Substitutions in a minibinder against an ATP synthase Delta/Epsilon domain

The target was the beta-sandwich domain of the ATP synthase Delta/Epsilon chain from Eubacterium pyruvativorans.

Target sequence: MAQKVKLEIMTPRELLYRDEVDSVSVKTVSGSEGFMAGHTWALKLLPEQGGVTIRNGKNTRKARLRGGCLYVRDDIIILCDEAEWVS

Starting binder: SKEYEEAYRNGNYEEILKMFINMKIQKARHEAAKNPEKAASGIYVTTLRGFSLEDVEKVAKELQKEDGRLRLSARQDPNDPDIVILSIKFLPN

Predicted complex (target, then binder):
């Protein structure tokens, strides 16, 4: 039984995304990592040329992320310097 | 812009700025942990785009009150009026 996790993606200029999703795959400075409901607390650094893949049901969305951090607690929060949708 | 106004319509502009400054501080702490010999004397320089110097200075002042070993200074990028340059220093004691 899959649980959803709340994902927020913010830049200084806008709230790019806020929804409950099945999983999030993020390129971090140490490699690609997947996050979903129940993940332990974590802080991840984001590279200057990275991205996120968001899976929610049949839908998959991708955004290019430049810099920042990913915080994982109960929710997943991405604070990045710049972000833009790819697909 | 309209998109920014909608995202900030909830009245959390200062809280959003605080989150971004804290994010820059955490990145600086990460770099300091990699080189503890340099940490006490190092100044970590970063940027904030899309926030005013006045707001950054206000929030930086609040954060320094919360952490007496943290020193923050901000200045306008002389080449880009949309960028604030933030300097971060961790005091040893």

All structures and binding effects here were computed rather than measured.

The first mutant combined A7Q, at a helix 1 position with no stable target contact, and F51L, in a loop resting on target P12. The predicted verdict was an equivalent binder. Q7 found no lasting partner, L51 still met P12, and the starting design remained the incumbent.

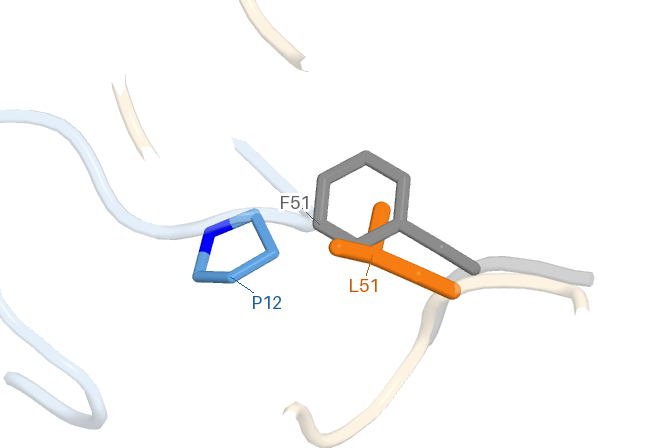
F51L beside target P12, with the old side chain gray, the new one orange and target residues blue. The close-ups each come from a single predicted structure, whose polar contacts are dashed; the text goes by what most predictions agree on, which may be fewer bonds.

K24A removed a helix 2 lysine that formed a salt bridge with target D81. Predicted affinity fell relative to the incumbent. The mutant could not be placed reliably, suggesting that the charge pair helped anchor the helix.

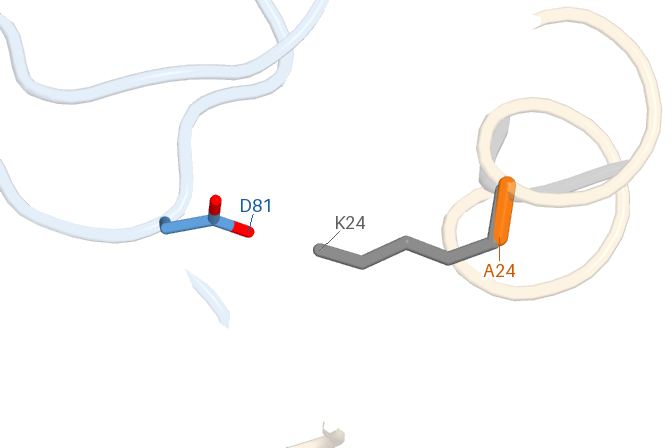
K24A near target D81, overlaid on the incumbent's pose.

M19A and F20Q changed two helix 2 residues that lay against target L79, with F20 also reaching target T11 and P12. Given both, binding was expected to diminish. No dependable pose emerged, probably because hydrophobic surface was lost, though neither substitution could be singled out.

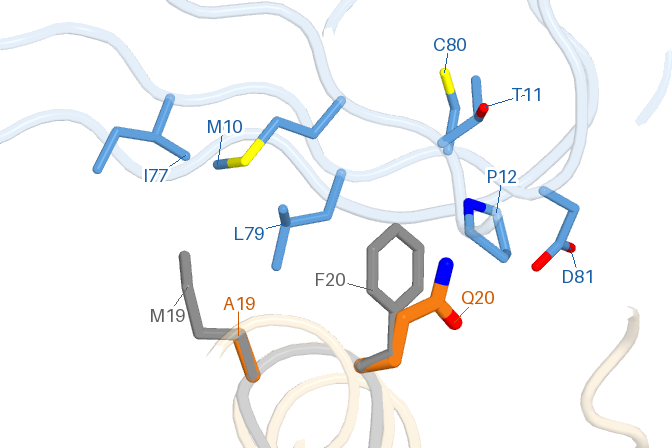
M19A and F20Q near target T11, P12 and L79, overlaid on the incumbent's pose.

R49D reversed a strand 1 charge that sat close to the likewise positive target R13. Bearing it, the binder was predicted to bind with about the same strength. D49 formed a salt bridge with R13, but its benefit may have been offset by the cost of shedding water. The substitution was not kept.

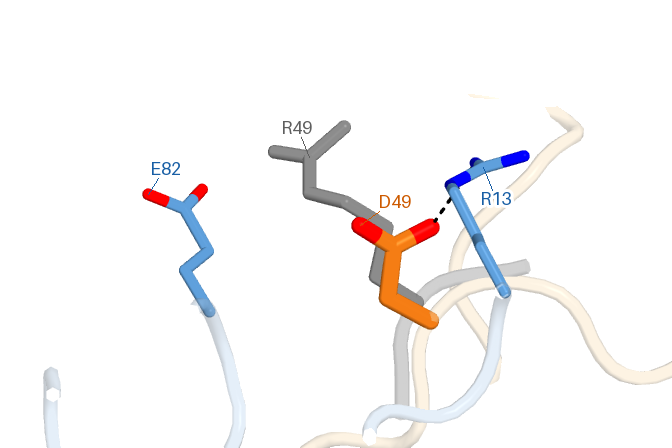
R49D with target R13 and E82.

M19L and M23L replaced two methionines touching target L79, the second also covering target G68 and C69. With these leucines, the modelled hold loosened. The pose was uncertain; perhaps branched leucine could not follow the surface as flexible methionine had at one or both sites.

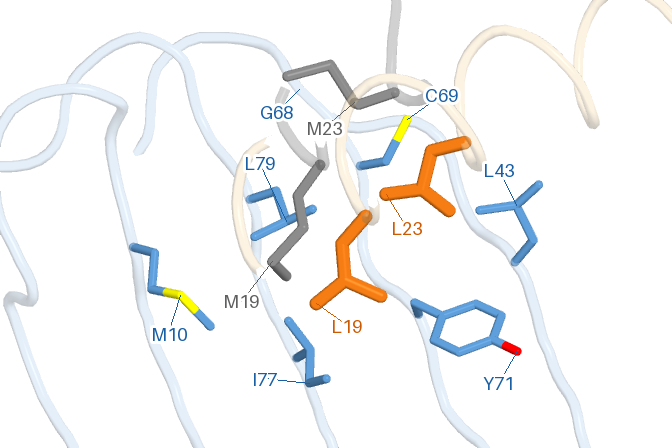
M19L and M23L near target G68, C69 and L79.

Next, A7Q, at the noncontacting position, was paired with K24D, at the partner of target D81. This mutant underperformed the incumbent in the prediction and had no clear binding mode. Given the earlier results, the likelier cause was K24D, which would set one carboxylate against another.

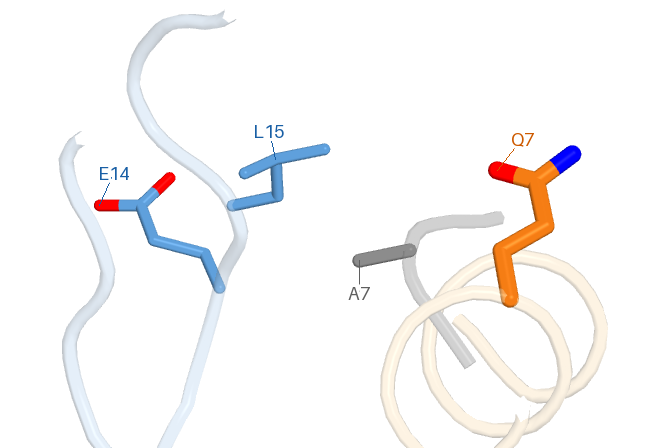
A7Q with target E14 and L15.

F20Y added a hydroxyl to the ring lying against target T11, P12 and L79. The computed verdict was an impaired binder. No convincing pose was found, and I inferred that this largely nonpolar site lacked room or a partner for the hydroxyl.

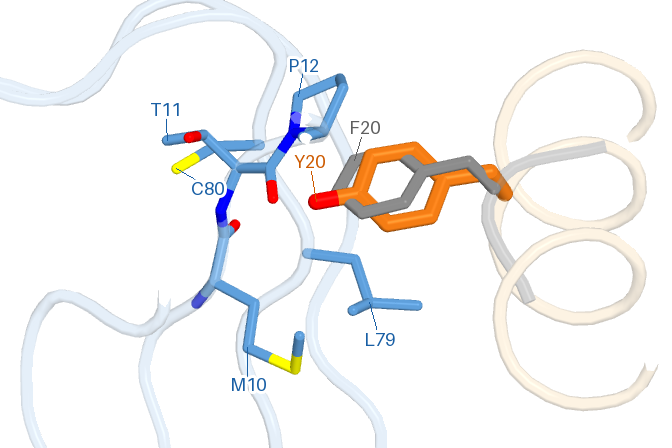
F20Y among target T11, P12 and L79.

K27Q altered a helix 2 lysine that grazed target L45 and G68, while R49F removed the positive charge near target R13. Predicted affinity dropped below the incumbent's. Without a trustworthy pose, there were no contacts to explain the loss or assign it to either substitution.

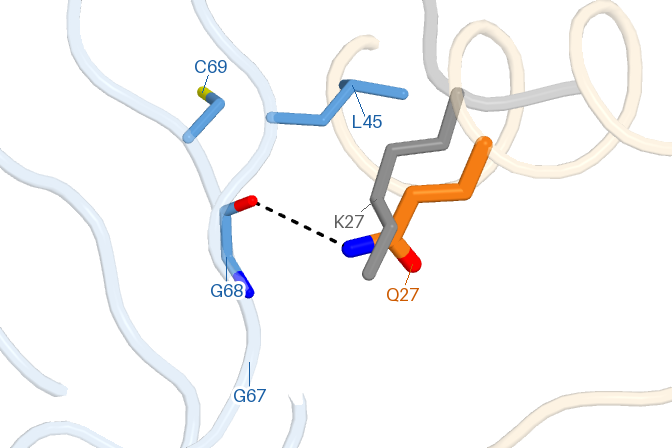
K27Q near target L45, G68 and C69.

Y4Q changed a helix 1 residue with no consistent contact, and F20W enlarged the ring on target T11, P12 and L79. Given the pair, the model expected poorer binding. Placement was unreliable. Tryptophan may have been too bulky, although Y4Q could have contributed.

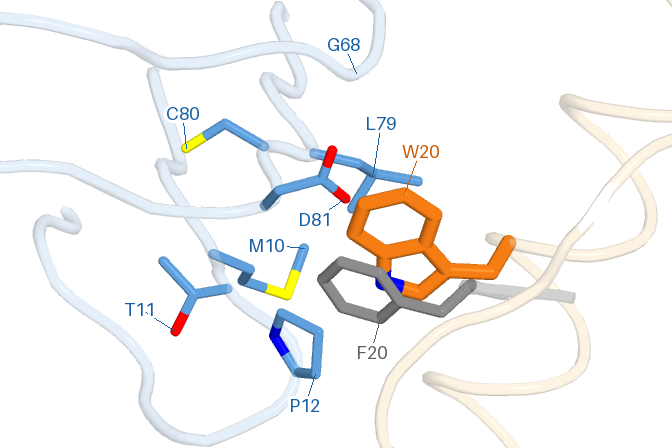
F20W among target T11, P12 and L79.

Y4I and F20M put aliphatic side chains at the same two positions. Bearing them, the binder was predicted to bind less strongly. The pose was again unresolved; methionine kept the hydrophobicity but lacked the flat ring, a plausible cause that could not be separated from Y4I.

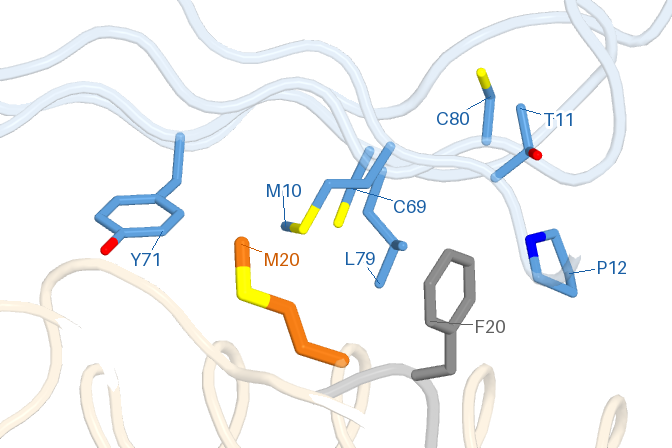
F20M near target P12, L79 and C80.

F20S alone put a small polar residue where the ring had met target T11, P12 and L79. With it, the predicted hold weakened. No pose was well supported, and serine presumably left that patch uncovered.

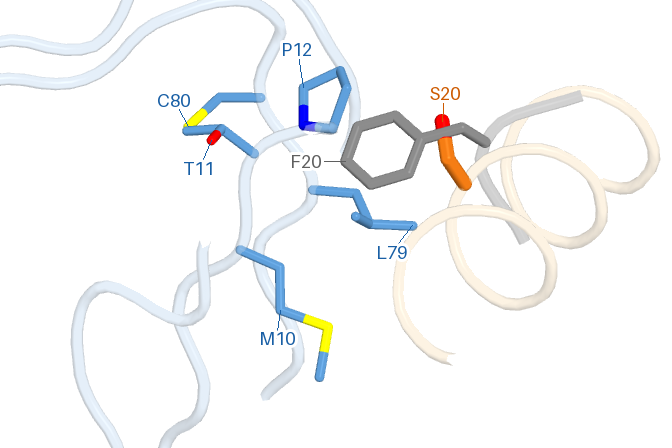
F20S facing target T11, P12 and L79.

K27R kept the charge of the lysine that brushed target L45 and G68. In the prediction, this mutant outperformed the incumbent by a wide margin and replaced it. R27 lay against target L45, G68 and C69 and hydrogen bonded to the backbone of target L46 and G68. Its flat guanidinium, able to donate to several carbonyls at once, probably suited these loops. Elsewhere, binder Y4 reached target M10, and binder E5 met target L15 and formed a salt bridge with target R18, while binder M19 left target L79.

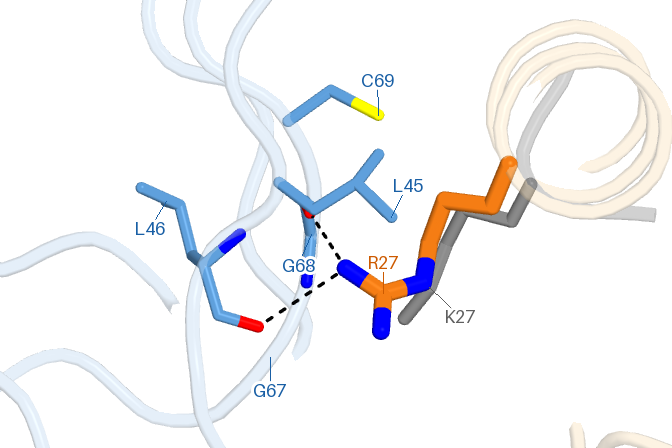
K27R with target L45, L46, G68 and C69.

On the K27R background, E5Q neutralized the partner of target L15 and R18, and I16F enlarged a helix 2 residue resting on target P12. The predicted verdict was a severely impaired binder. The pose shifted: Q5 hydrogen bonded to the P12 backbone, and F16 only skimmed target M10 and T11. Binder Y4 moved from M10 to target R13 and E14, and binder Y8 lost its contacts with T11 and R13. The missing salt bridge, the added bulk or both may have displaced helix 1.

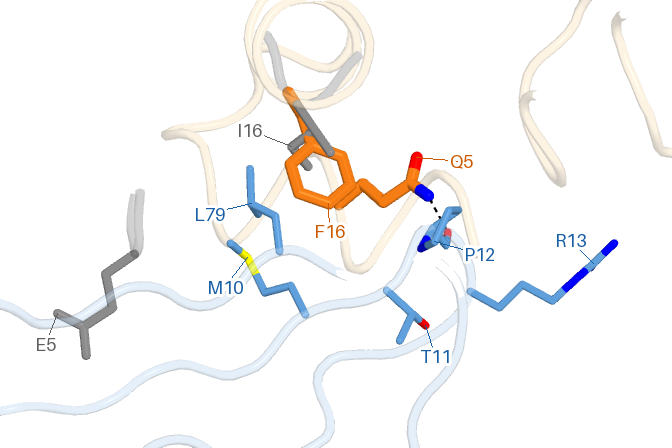
E5Q and I16F near target M10, T11 and P12, with the incumbent overlaid on the mutant's pose.

I16R introduced a charge where isoleucine touched target P12. Computed affinity fell relative to the incumbent. R16 hardly reached the proline, binder E5 lost target L15 and R18, binder Y4 traded target M10 for L15, and binder M19 regained target L79. Like phenylalanine, arginine seemed a poorer fit to the proline than compact isoleucine.

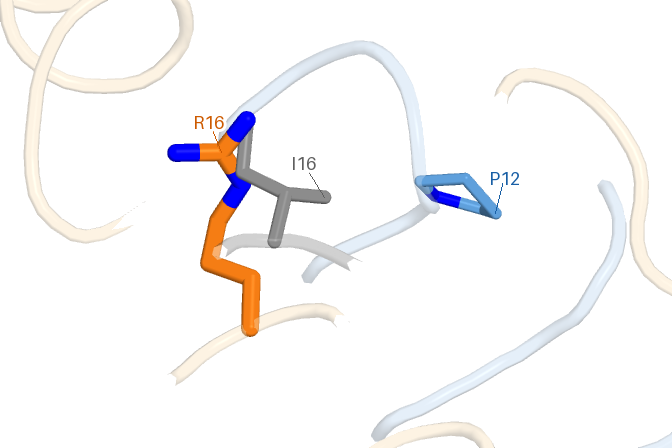
I16R beside target P12.

E3A changed a helix 1 residue without a stable contact, and Q26H a helix 2 residue that lightly touched target L43 and Y71. Given these substitutions, binding was expected to improve, and both joined K27R in the incumbent. A3 remained unengaged, whereas H26 settled against L43 and Y71 and hydrogen bonded to the latter. A ring offering both packing and a polar group was the likelier source of the gain, but Q26H was never tested alone.

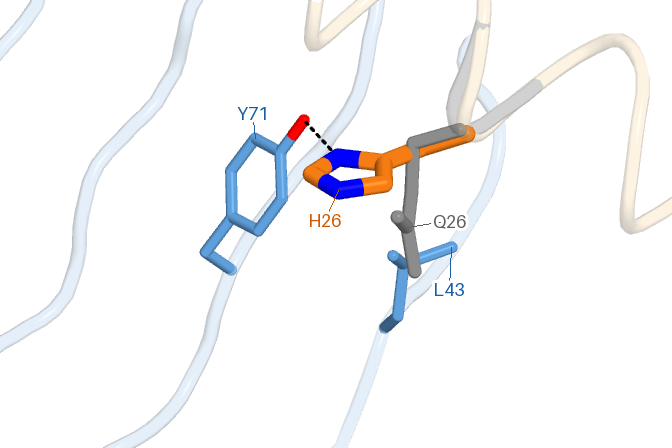
Q26H with target L43 and Y71.

F51L then returned by itself, at the loop contact with target P12. Bearing it, the binder was predicted to bind more weakly than the incumbent. L51 still touched P12, but binder E5 lost target L15 and R18, binder Y8 lost target M10, and binder Y4 picked up target T11, R13 and E14. Since leucine had been tolerated in the first mutant, its cost may have depended on helix 1 contacts acquired since.

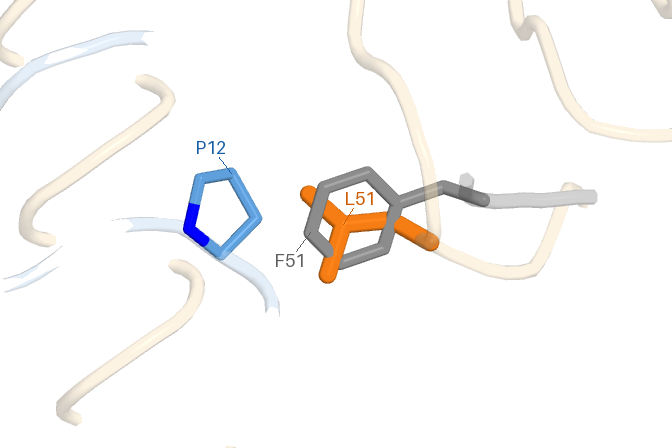
F51L beside target P12.

I16R was also repeated on this incumbent, again replacing the isoleucine on target P12. With it, the modelled hold slackened. R16 made only glancing contact, binder M19 gained target M10 and L79, and binder F20 lost target C80. Poor packing on P12 was common to both backgrounds, making it the simplest explanation.

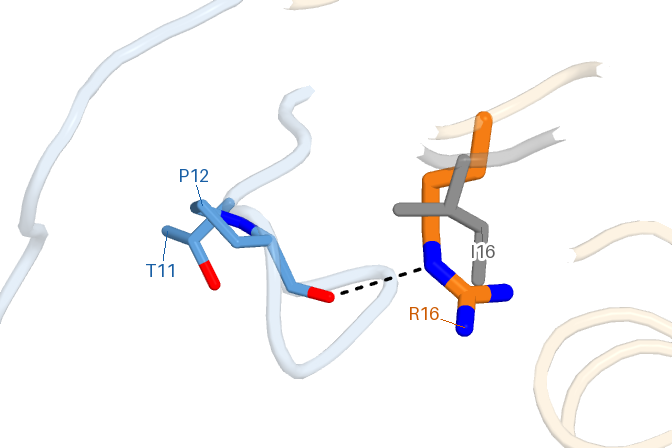
I16R with target T11 and P12.

F20L and F51N removed two rings touching target P12, the first also lying against target T11, L79 and C80. This mutant was predicted to fall far short of the incumbent. It had no credible pose, perhaps because the proline lost hydrophobic cover from both residues at once, though their separate shares were unknown.

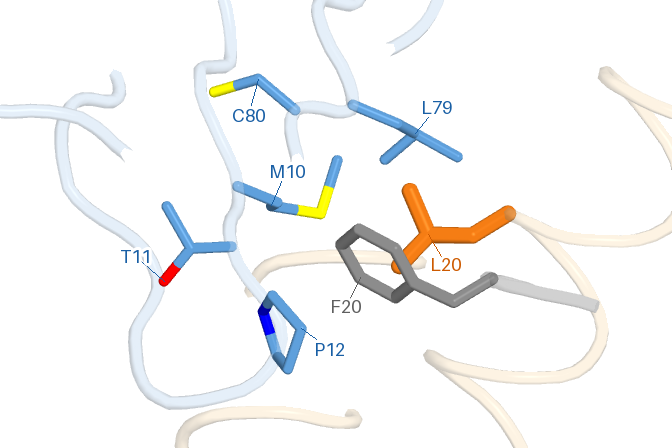
F20L near target P12, L79 and C80, overlaid on the incumbent's pose.

The best design therefore carried E3A, Q26H and K27R. It was predicted to bind far better than the start, with a confidently modelled interface.

Final binder: SKAYEEAYRNGNYEEILKMFINMKIHRARHEAAKNPEKAASGIYVTTLRGFSLEDVEKVAKELQKEDGRLRLSARQDPNDPDIVILSIKFLPN

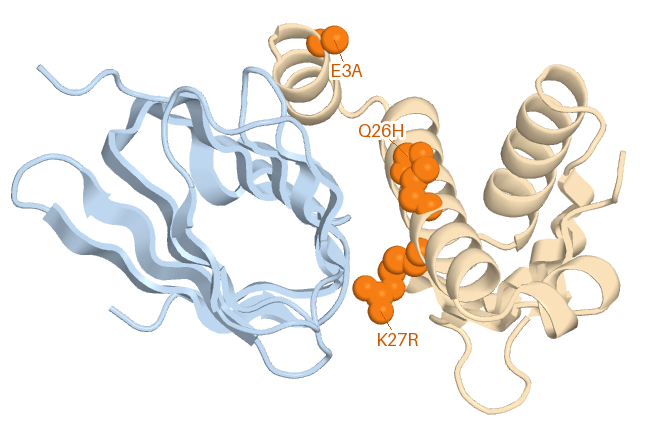
The final complex, target pale blue and binder pale orange, with the side chains changed by E3A, Q26H and K27R as orange spheres.

Against this target, the predictions favored a hydrophobic face on binder helix 2: phenylalanine at 20 against target T11, P12, L79 and C80, methionine at 23 over target G68, C69 and L79, and isoleucine at 16 on P12, joined there by the loop's F51. Around it they favored lysine at 24 for target D81, arginine at 27 for the backbone of target L46 and G68, and probably histidine at 26 for target L43 and Y71. On helix 1, binder Y4 and Y8 covered target M10, while an acid at 5 paired with target R18.

The predictions argued against replacing binder F20, even with tyrosine, removing the positive charge at 24, or putting arginine at 16, and they gave no clear reward for a salt bridge from position 49. The clearest predicted gain came from a side chain that both lay against the target and hydrogen bonded to its loop backbone.